User: The target is the DNA-binding transcriptional activator DecR, from Pseudomonadota.

Target sequence: MELDDFDLQILQSLQEDNQRTSQDVAQRVNLSPVSCLRRMKRLREAKVVTADVSVVDPAAVGRGIMMVVLVSLESERADKLDLFKRAMQGAPEIMQCLSVTGEVDFVLTLTMADMAEYEVFAQRHFWGNPNVKRFSTLVVMNRVKNGLTVPVPV

Starting binder: SAEKPMEHYNQMVIDLQAKLDRIGPDPEQRPLLKKVLELKQQYVELAMARAREIRDAGGPGAEDAARILAHLEEKRAELAALIEEVSQ

Structure prediction before any mutation:
């Protein structure tokens, strides 16, 4: 649960390249290989490292339209809010669904093959949901920065 | 039902046209220009499909939908010509 300076350095190294061996990471952060391996295992078991995944180019798999959708709901009652959240969690087109403060209730990121696919998606989840008051569709022109890293204080 | 999607996509067409007006003739921007034009074409097709539904239903919005449909048909023809030109 508590992270020391070595744990933080390991996390920074893994965010740069998670293909690094424990021996390589140990050398970089100045630990024995055994200590580094134990720490890396503990960080994963504790879900400090939440996943080890590959990042895929959406265009390479035929999903070259990326969108940001801003959603406002009619009612924020817990039951209706949970229904919307569960629908978003179950939609494979959704990359992120963020409950936010401000003028809208949710910010979604998603990928589509084309606008015809988006029409079907919007009918299913937005126009077909009476609790959706309105939504705005912003198509991403360029992903100026597209990363998953967080700054680690080292 | 069809009025909300038609209005949504028509607004997306308007917003995208504003982006097009800002894209210059710079050769390095031609791939971006083509992507934007193709995207606008898809918005126009969706807006036209929804406008046809409203017109064919014959209700209070049918005359407005017919007018919007005629306008979008002209935009579709212009877009096809522009996409062809940019693709050369």
């Amino acid at each position: 649960m508590e992270l020391d300076d070595f744990d933080l350095q390991i996390l920074q190294s893994l965010q740069e390249d998670n293909q690094r061996t424990s021996q390589d990471v140990a050398q970089r952060v100045n630990l024995s290989p055994v200590s580094c391996l134990r720490r890396m295992k503990r960080l994963r078991e504790a879900k400090v490292v939440t996943a080890d995944v590959s990042v895929v180019d959406p265009a390479a798999v035929g999903r070259g339209i990326m969108m940001v959708v801003l959603v406002s709901l009619e009612s924020e009652r817990a039951d209706k809010l949970d229904l919307f959240k569960r629908a978003m969690q179950g939609a494979p087109e959704i990359m992120q669904c963020l409950s936010v403060t401000g003028e809208v209730d949710f910010v979604l990121t998603l990928t589509m093959a084309d606008m015809a696919e988006y029409e079907v998606f919007a009918q299913r989840h937005f126009w077909g949901n009476p609790n959706v008051k309105r939504f705005s569709t912003l198509v991403v022109m360029n992903r100026v920065k597209n990363g998953l890293t967080v700054p680690v204080p080292v | 039902s069809a009025e909300k999607p038609m209005e949504h996509y028509n607004q997306m067409v308007i917003d995208l046209q504003a982006k097009l007006d800002r894209i210059g003739p710079d050769p390095e921007q031609r791939p971006l220009l083509k992507k934007v034009l193709e995207l606008k074409q898809q918005y126009v097709e969706l807006a036209m499909a929804r406008a046809r539904e409203i017109r064919d239903a014959g209700g209070p919005g049918a005359e407005d939908a017919a007018r919007i449909l005629a306008h979008l048909e002209e935009k579709r023809a212009e877009l096809a010509a522009l996409i062809e030109e940019v693709s050369q």

Reply: All structures and outcomes here are computed predictions, not measurements, so real binding may differ.

User: What comes of giving the binder asparagine in place of Met12 and leucine in place of Val36?

Reply: Met12 rests on the target's Thr137, and Val36 on its Met141. The predicted effect is negative, so the starting design remains the baseline. The variant has no reliable placement. Losing a nonpolar contact at position 12 may matter, but neither swap is tested alone.

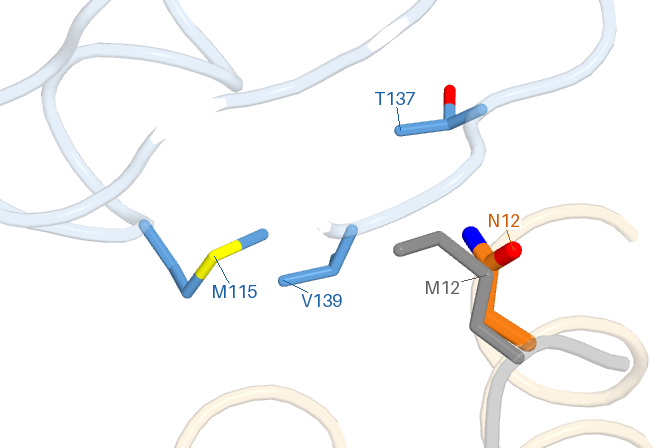
Asparagine (orange) in place of Met12 (gray), with target residues Met115, Thr137 and Val139 in blue. Dashes in these pictures mark polar contacts in a single prediction; the text goes by what most predictions agree on, which may be fewer bonds.

User: And tyrosine in place of His8?

Reply: His8, in the binder's first helix, lies against the target's Trp127, Phe135 and Ser136 and hydrogen-bonds to its Thr137. The swap scores below the baseline. Its binding geometry is uncertain; perhaps this version of the interface accommodates the larger ring poorly.

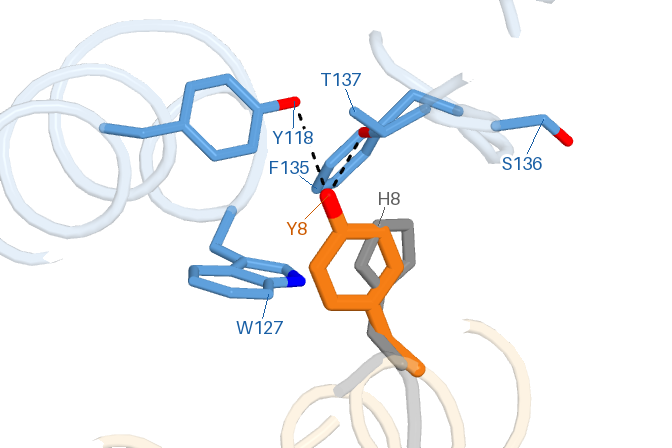
Tyrosine in place of His8, near target Trp127, Phe135 and Thr137.

User: What about arginine in place of Leu46?

Reply: Leu46, in the second helix, touches the target's Met115 and Glu119. Predicted affinity decreases, and no dependable complex emerges. Arginine could in principle pair with the glutamate, but leucine's nonpolar packing seems more useful.

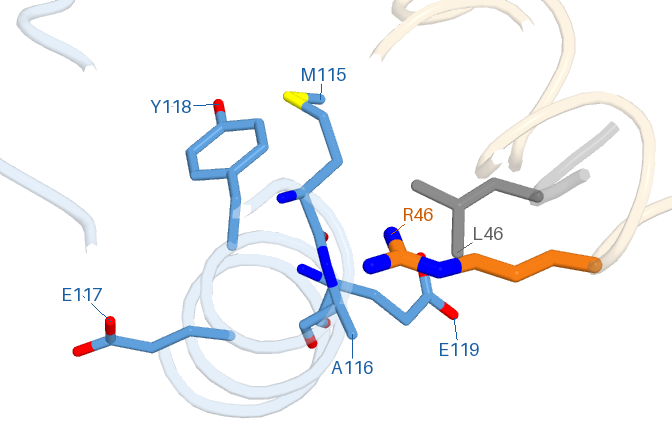
Arginine in place of Leu46, overlaid on the baseline pose by target Met115 and Glu119.

User: Suppose a step puts valine in place of Leu32, tyrosine in place of Leu46 and tryptophan in place of Arg50?

Reply: Leu32 meets the target's Met141, Leu46 its Met115 and Glu119, and Arg50 forms a salt bridge with that glutamate. The combination is predicted to be harmful. Its contacts are unclear, and although tryptophan cannot keep the salt bridge, any of the swaps could contribute.

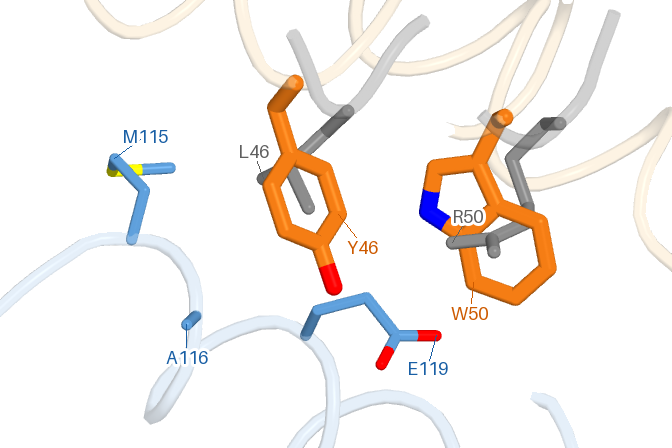
Tyrosine in place of Leu46 and tryptophan in place of Arg50, near target Met115 and Glu119.

User: How about aspartate in place of Leu39, with arginine in place of Leu46?

Reply: Both leucines lean on the target's Met115, with Leu39 also reaching its Val139 and Leu46 its Glu119. This pair scores below the baseline and cannot be placed with confidence. Charges probably suit this largely nonpolar patch poorly.

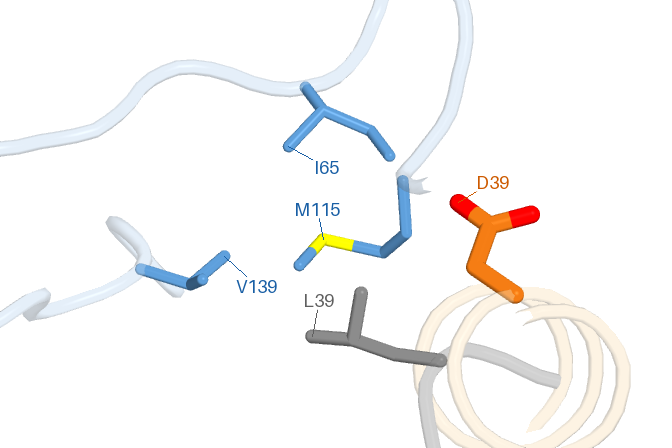
Aspartate in place of Leu39, overlaid on the baseline pose by target Ile65, Met115 and Val139.

User: What of arginine in place of Lys35, phenylalanine in place of Tyr43 and glutamate in place of Leu46?

Reply: Lys35 only grazes the target's Gly64 and Met141. Tyr43 covers its Met115 and Val139, and Leu46 its Met115 and Glu119. The predicted effect is negative, with the docking unresolved. The new glutamate may repel the target's Glu119, though this step doesn't isolate it.

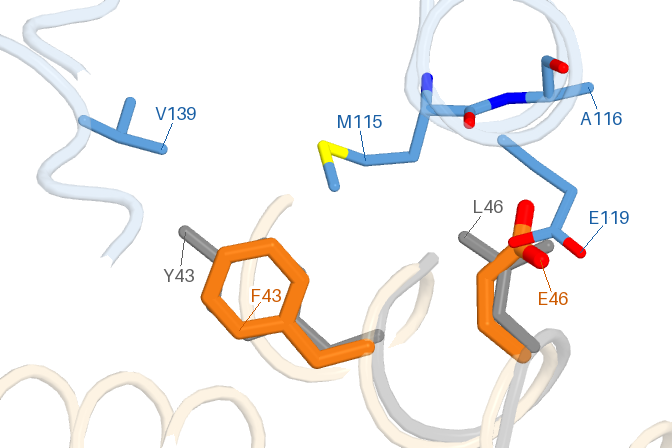
Glutamate in place of Leu46 and phenylalanine in place of Tyr43, overlaid on the baseline pose by target Met115 and Glu119.

User: And alanine in place of His8, tryptophan in place of Tyr9 and isoleucine in place of Met12?

Reply: His8 and Tyr9 both touch the target's Trp127 and hydrogen-bond to its Thr137 and Glu119 respectively, while Met12 rests on that threonine. Predicted affinity decreases. No trustworthy pose shows why, but losing the ring at position 8 is one candidate.

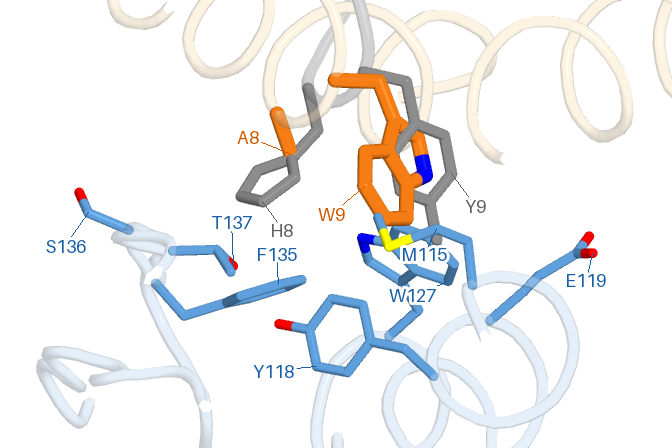
Tryptophan in place of Tyr9 and alanine in place of His8, near target Glu119, Trp127 and Thr137.

User: What does methionine in place of Tyr9 do?

Reply: Tyr9 contacts the target's Trp127 and Glu119, hydrogen-bonding to the latter. The swap is predicted to be harmless, but brings no clear gain and isn't kept. Methionine finds no steady partner, while binder Tyr43 gains contact with target Glu119 and binder Leu39 leaves target Val139. Tyr9's hydrogen bond thus looks dispensable.

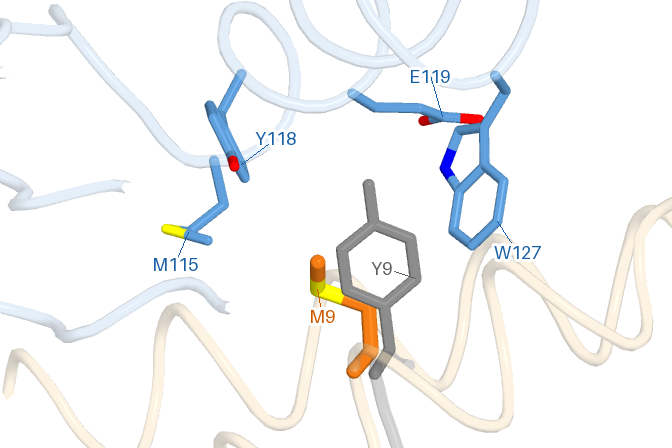
Methionine in place of Tyr9, near target Glu119 and Trp127.

User: And leucine in place of Tyr9?

Reply: The same contacts with the target's Glu119 and Trp127 are at stake. Leucine scores below the baseline, with no settled placement. Since methionine is tolerated, leucine's branched shape may be the difficulty.

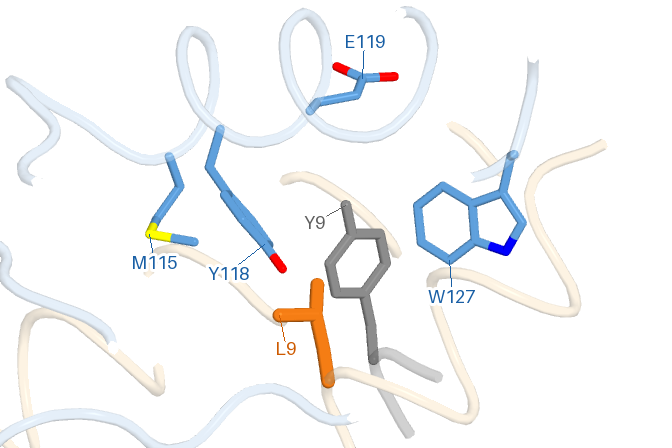
Leucine in place of Tyr9, near target Glu119 and Trp127.

User: What about histidine in place of Gln42?

Reply: Gln42, in the second helix, touches the target's Met115 and hydrogen-bonds to its backbone. Predicted affinity is about unchanged, and the baseline stays. The pose is uncertain, so contacts cannot explain the tie.

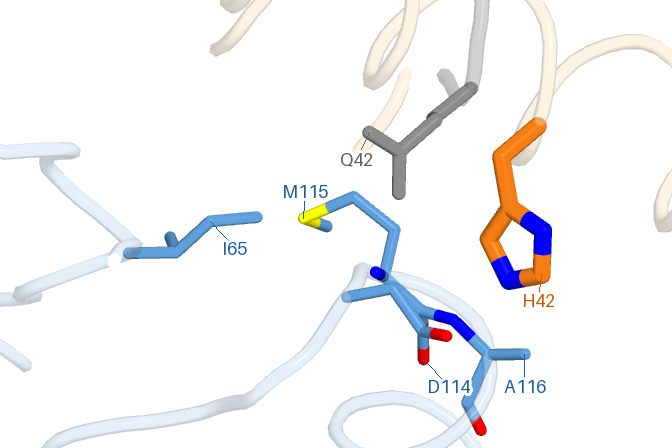
Histidine in place of Gln42, overlaid on the baseline pose by target Met115.

User: How does phenylalanine in place of His8 fare?

Reply: His8 sits against the target's Trp127, Phe135 and Ser136 and bonds to its Thr137. The swap is predicted to be harmful and yields no convincing complex. Phenylalanine's inability to make that hydrogen bond may contribute.

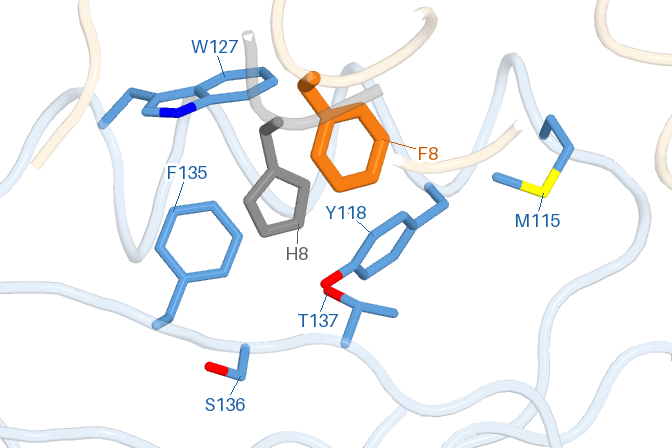
Phenylalanine in place of His8, near target Trp127, Phe135 and Thr137.

User: And phenylalanine in place of Lys40?

Reply: Lys40, in the second helix, has no lasting target contact. The predicted effect is positive, making this the baseline. Phe40 settles on the target's Val139, plausibly helping by covering nonpolar surface.

The pose also shifts. Binder His8 moves its hydrogen bond from target Thr137 to Tyr118, and binder Leu32 and Leu33 reach target Asn142 and Met141 respectively. Binder Tyr9 stops packing against target Glu119, and binder Leu39 leaves target Val139.

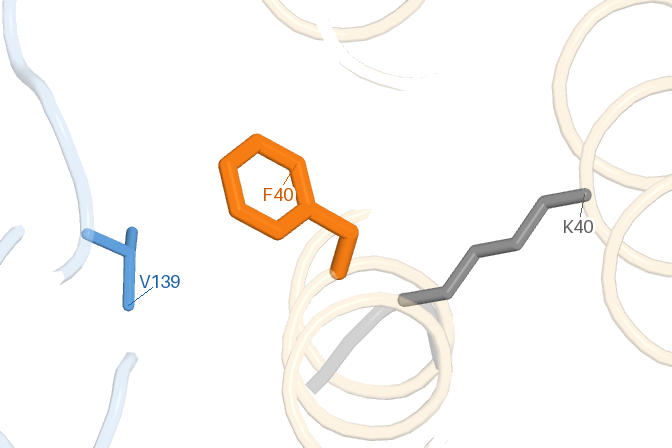
Phenylalanine in place of Lys40, near target Val139.

User: What about aspartate in place of Pro25 and asparagine in place of Asp26?

Reply: Both lie in a binder loop with no steady hold on the target. Predicted affinity increases greatly, and both swaps join the baseline. Neither new residue engages the target either. Elsewhere, binder Lys4 gains a salt bridge to target Glu74, and binder His8 bonds to the backbone of target Phe135 instead of Tyr118. Binder Phe40 reaches target Thr137 as binder Met12 leaves it. The loop may alter how the helices sit, but its own contacts don't explain the gain.

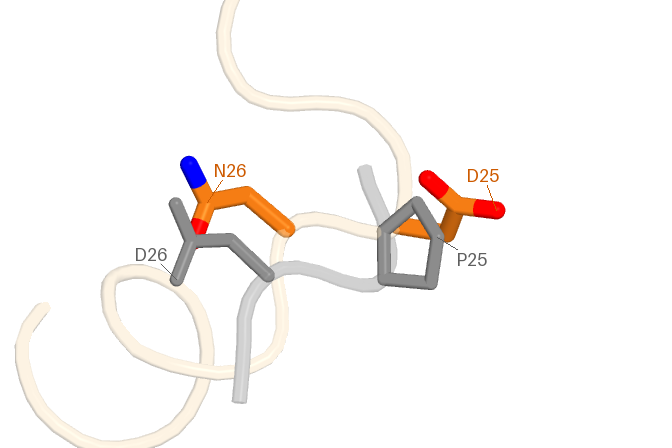
Aspartate in place of Pro25 and asparagine in place of Asp26, with no target residue close enough to draw.

User: What happens with leucine in place of Tyr43?

Reply: Tyr43 now lies against the target's Met115, Tyr118 and Glu119. This step scores far below the baseline. Leucine keeps those partners, but binder Phe40 loses target Thr137 and binder Arg50 loses target Gln123. In this setting the smaller side chain may subtly reseat the helix, though the contacts hardly account for so large a drop.

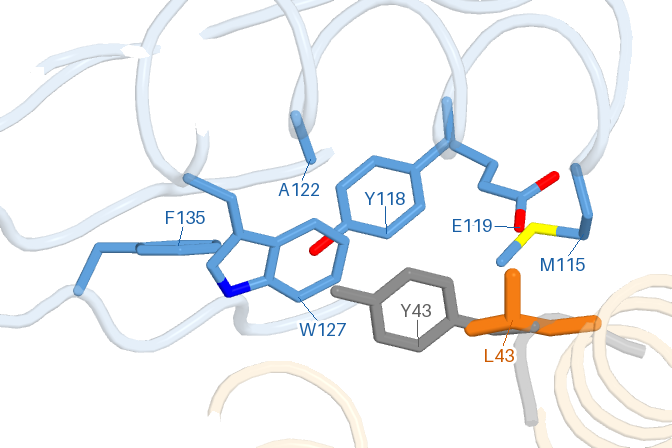
Leucine in place of Tyr43, near target Met115, Tyr118 and Glu119.

User: And glutamate in place of Leu33, arginine in place of Phe40 and glutamine in place of Arg50?

Reply: Leu33 touches the target's Met141, and Phe40 its Thr137 and Val139. Arg50 pairs with its Glu119 and rests on its Gln123. The predicted effect is strongly negative, with no reliable pose. Putting charges at nonpolar contacts while removing a salt bridge is the likely cause, though each swap's share is unknown.

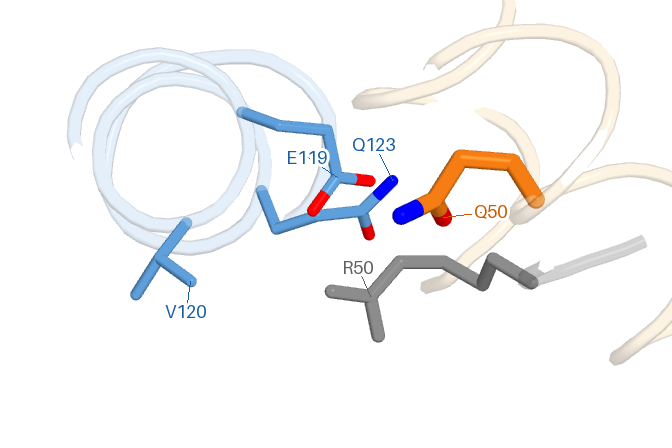
Glutamine in place of Arg50, overlaid on the baseline pose by target Glu119 and Gln123.

User: How about tyrosine in place of His8, phenylalanine in place of Leu33 and leucine in place of Tyr43?

Reply: His8 touches the target's Trp127 and Phe135, bonding to the latter's backbone. Leu33 meets the target's Met141, and Tyr43 its Met115, Tyr118 and Glu119. Together the swaps are predicted to be helpful, and all enter the baseline.

Each new residue keeps those packing partners, but Tyr8 hydrogen-bonds to target Thr137, and binder Lys19 and Val36 lose target Met141. Tyr8 and Leu43 each score below earlier baselines alone, so their surroundings appear to matter. Phe33 may cover the methionine more fully, but no single swap can take the credit.

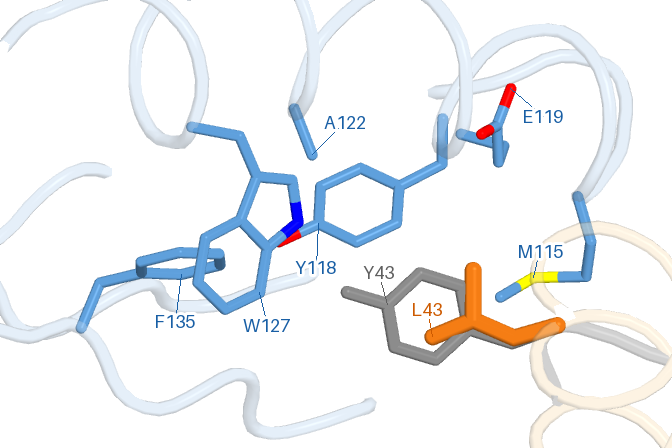
Leucine in place of Tyr43, with target Met115, Tyr118, Glu119 and Trp127.

User: What of phenylalanine in place of Tyr8 and leucine in place of Gln42?

Reply: Tyr8 rests on the target's Trp127 and Phe135 and bonds to its Thr137, while Gln42 touches its Met115. Predicted affinity decreases, so the baseline stays. Both new residues keep the packing, but the hydrogen bond disappears. That loss is a plausible cause, although Leu42 may contribute.

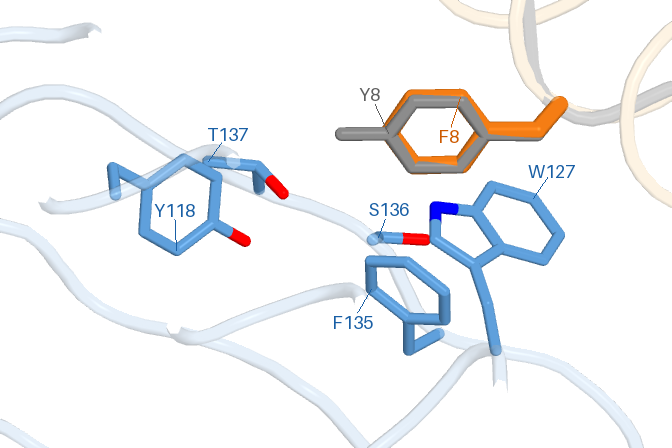
Phenylalanine in place of Tyr8, near target Trp127, Phe135 and Thr137.

User: Which design is best overall, and what does this target want?

Reply: The best scores far above the start and has a confidently predicted interface. It carries Tyr8, Asp25, Asn26, Phe33, Phe40 and Leu43.

Its sequence: SAEKPMEYYNQMVIDLQAKLDRIGDNPEQRPLFKKVLELFQQLVELAMARAREIRDAGGPGAEDAARILAHLEEKRAELAALIEEVSQ

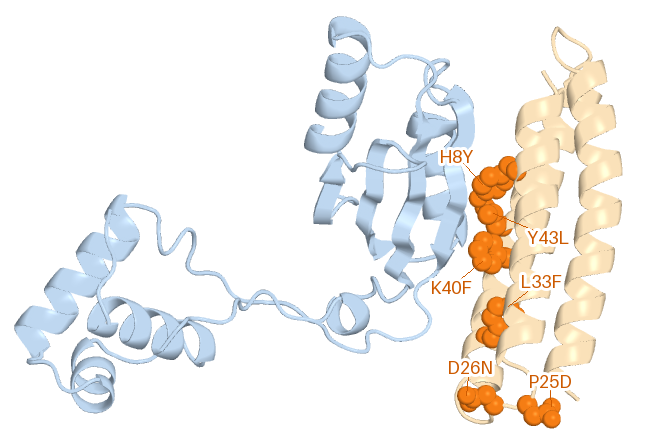
The final complex, with the target pale blue, the binder pale orange and side chains changed from the start as orange spheres.

The predictions favor a largely nonpolar face on the binder's second helix. Leu32 and Phe33 cover the target's Met141, Val36 and Phe40 its Val139, and Leu39, Leu43 and Leu46 its Met115. At binder position 8, they favor a ring that can also hydrogen-bond, set against the target's Trp127 and Phe135. Positive charges complete the interface, with binder Lys4 pairing with target Glu74 and binder Arg50 with target Glu119. The loop pair Asp25 and Asn26 is favored too, despite lacking steady target contact.

They disfavor phenylalanine at binder position 8, leucine at 9, and charges on the nonpolar face, most clearly arginine at 46. Tyr8 and Leu43 are favored only in the combination with Phe33, so neither should be assumed to help alone.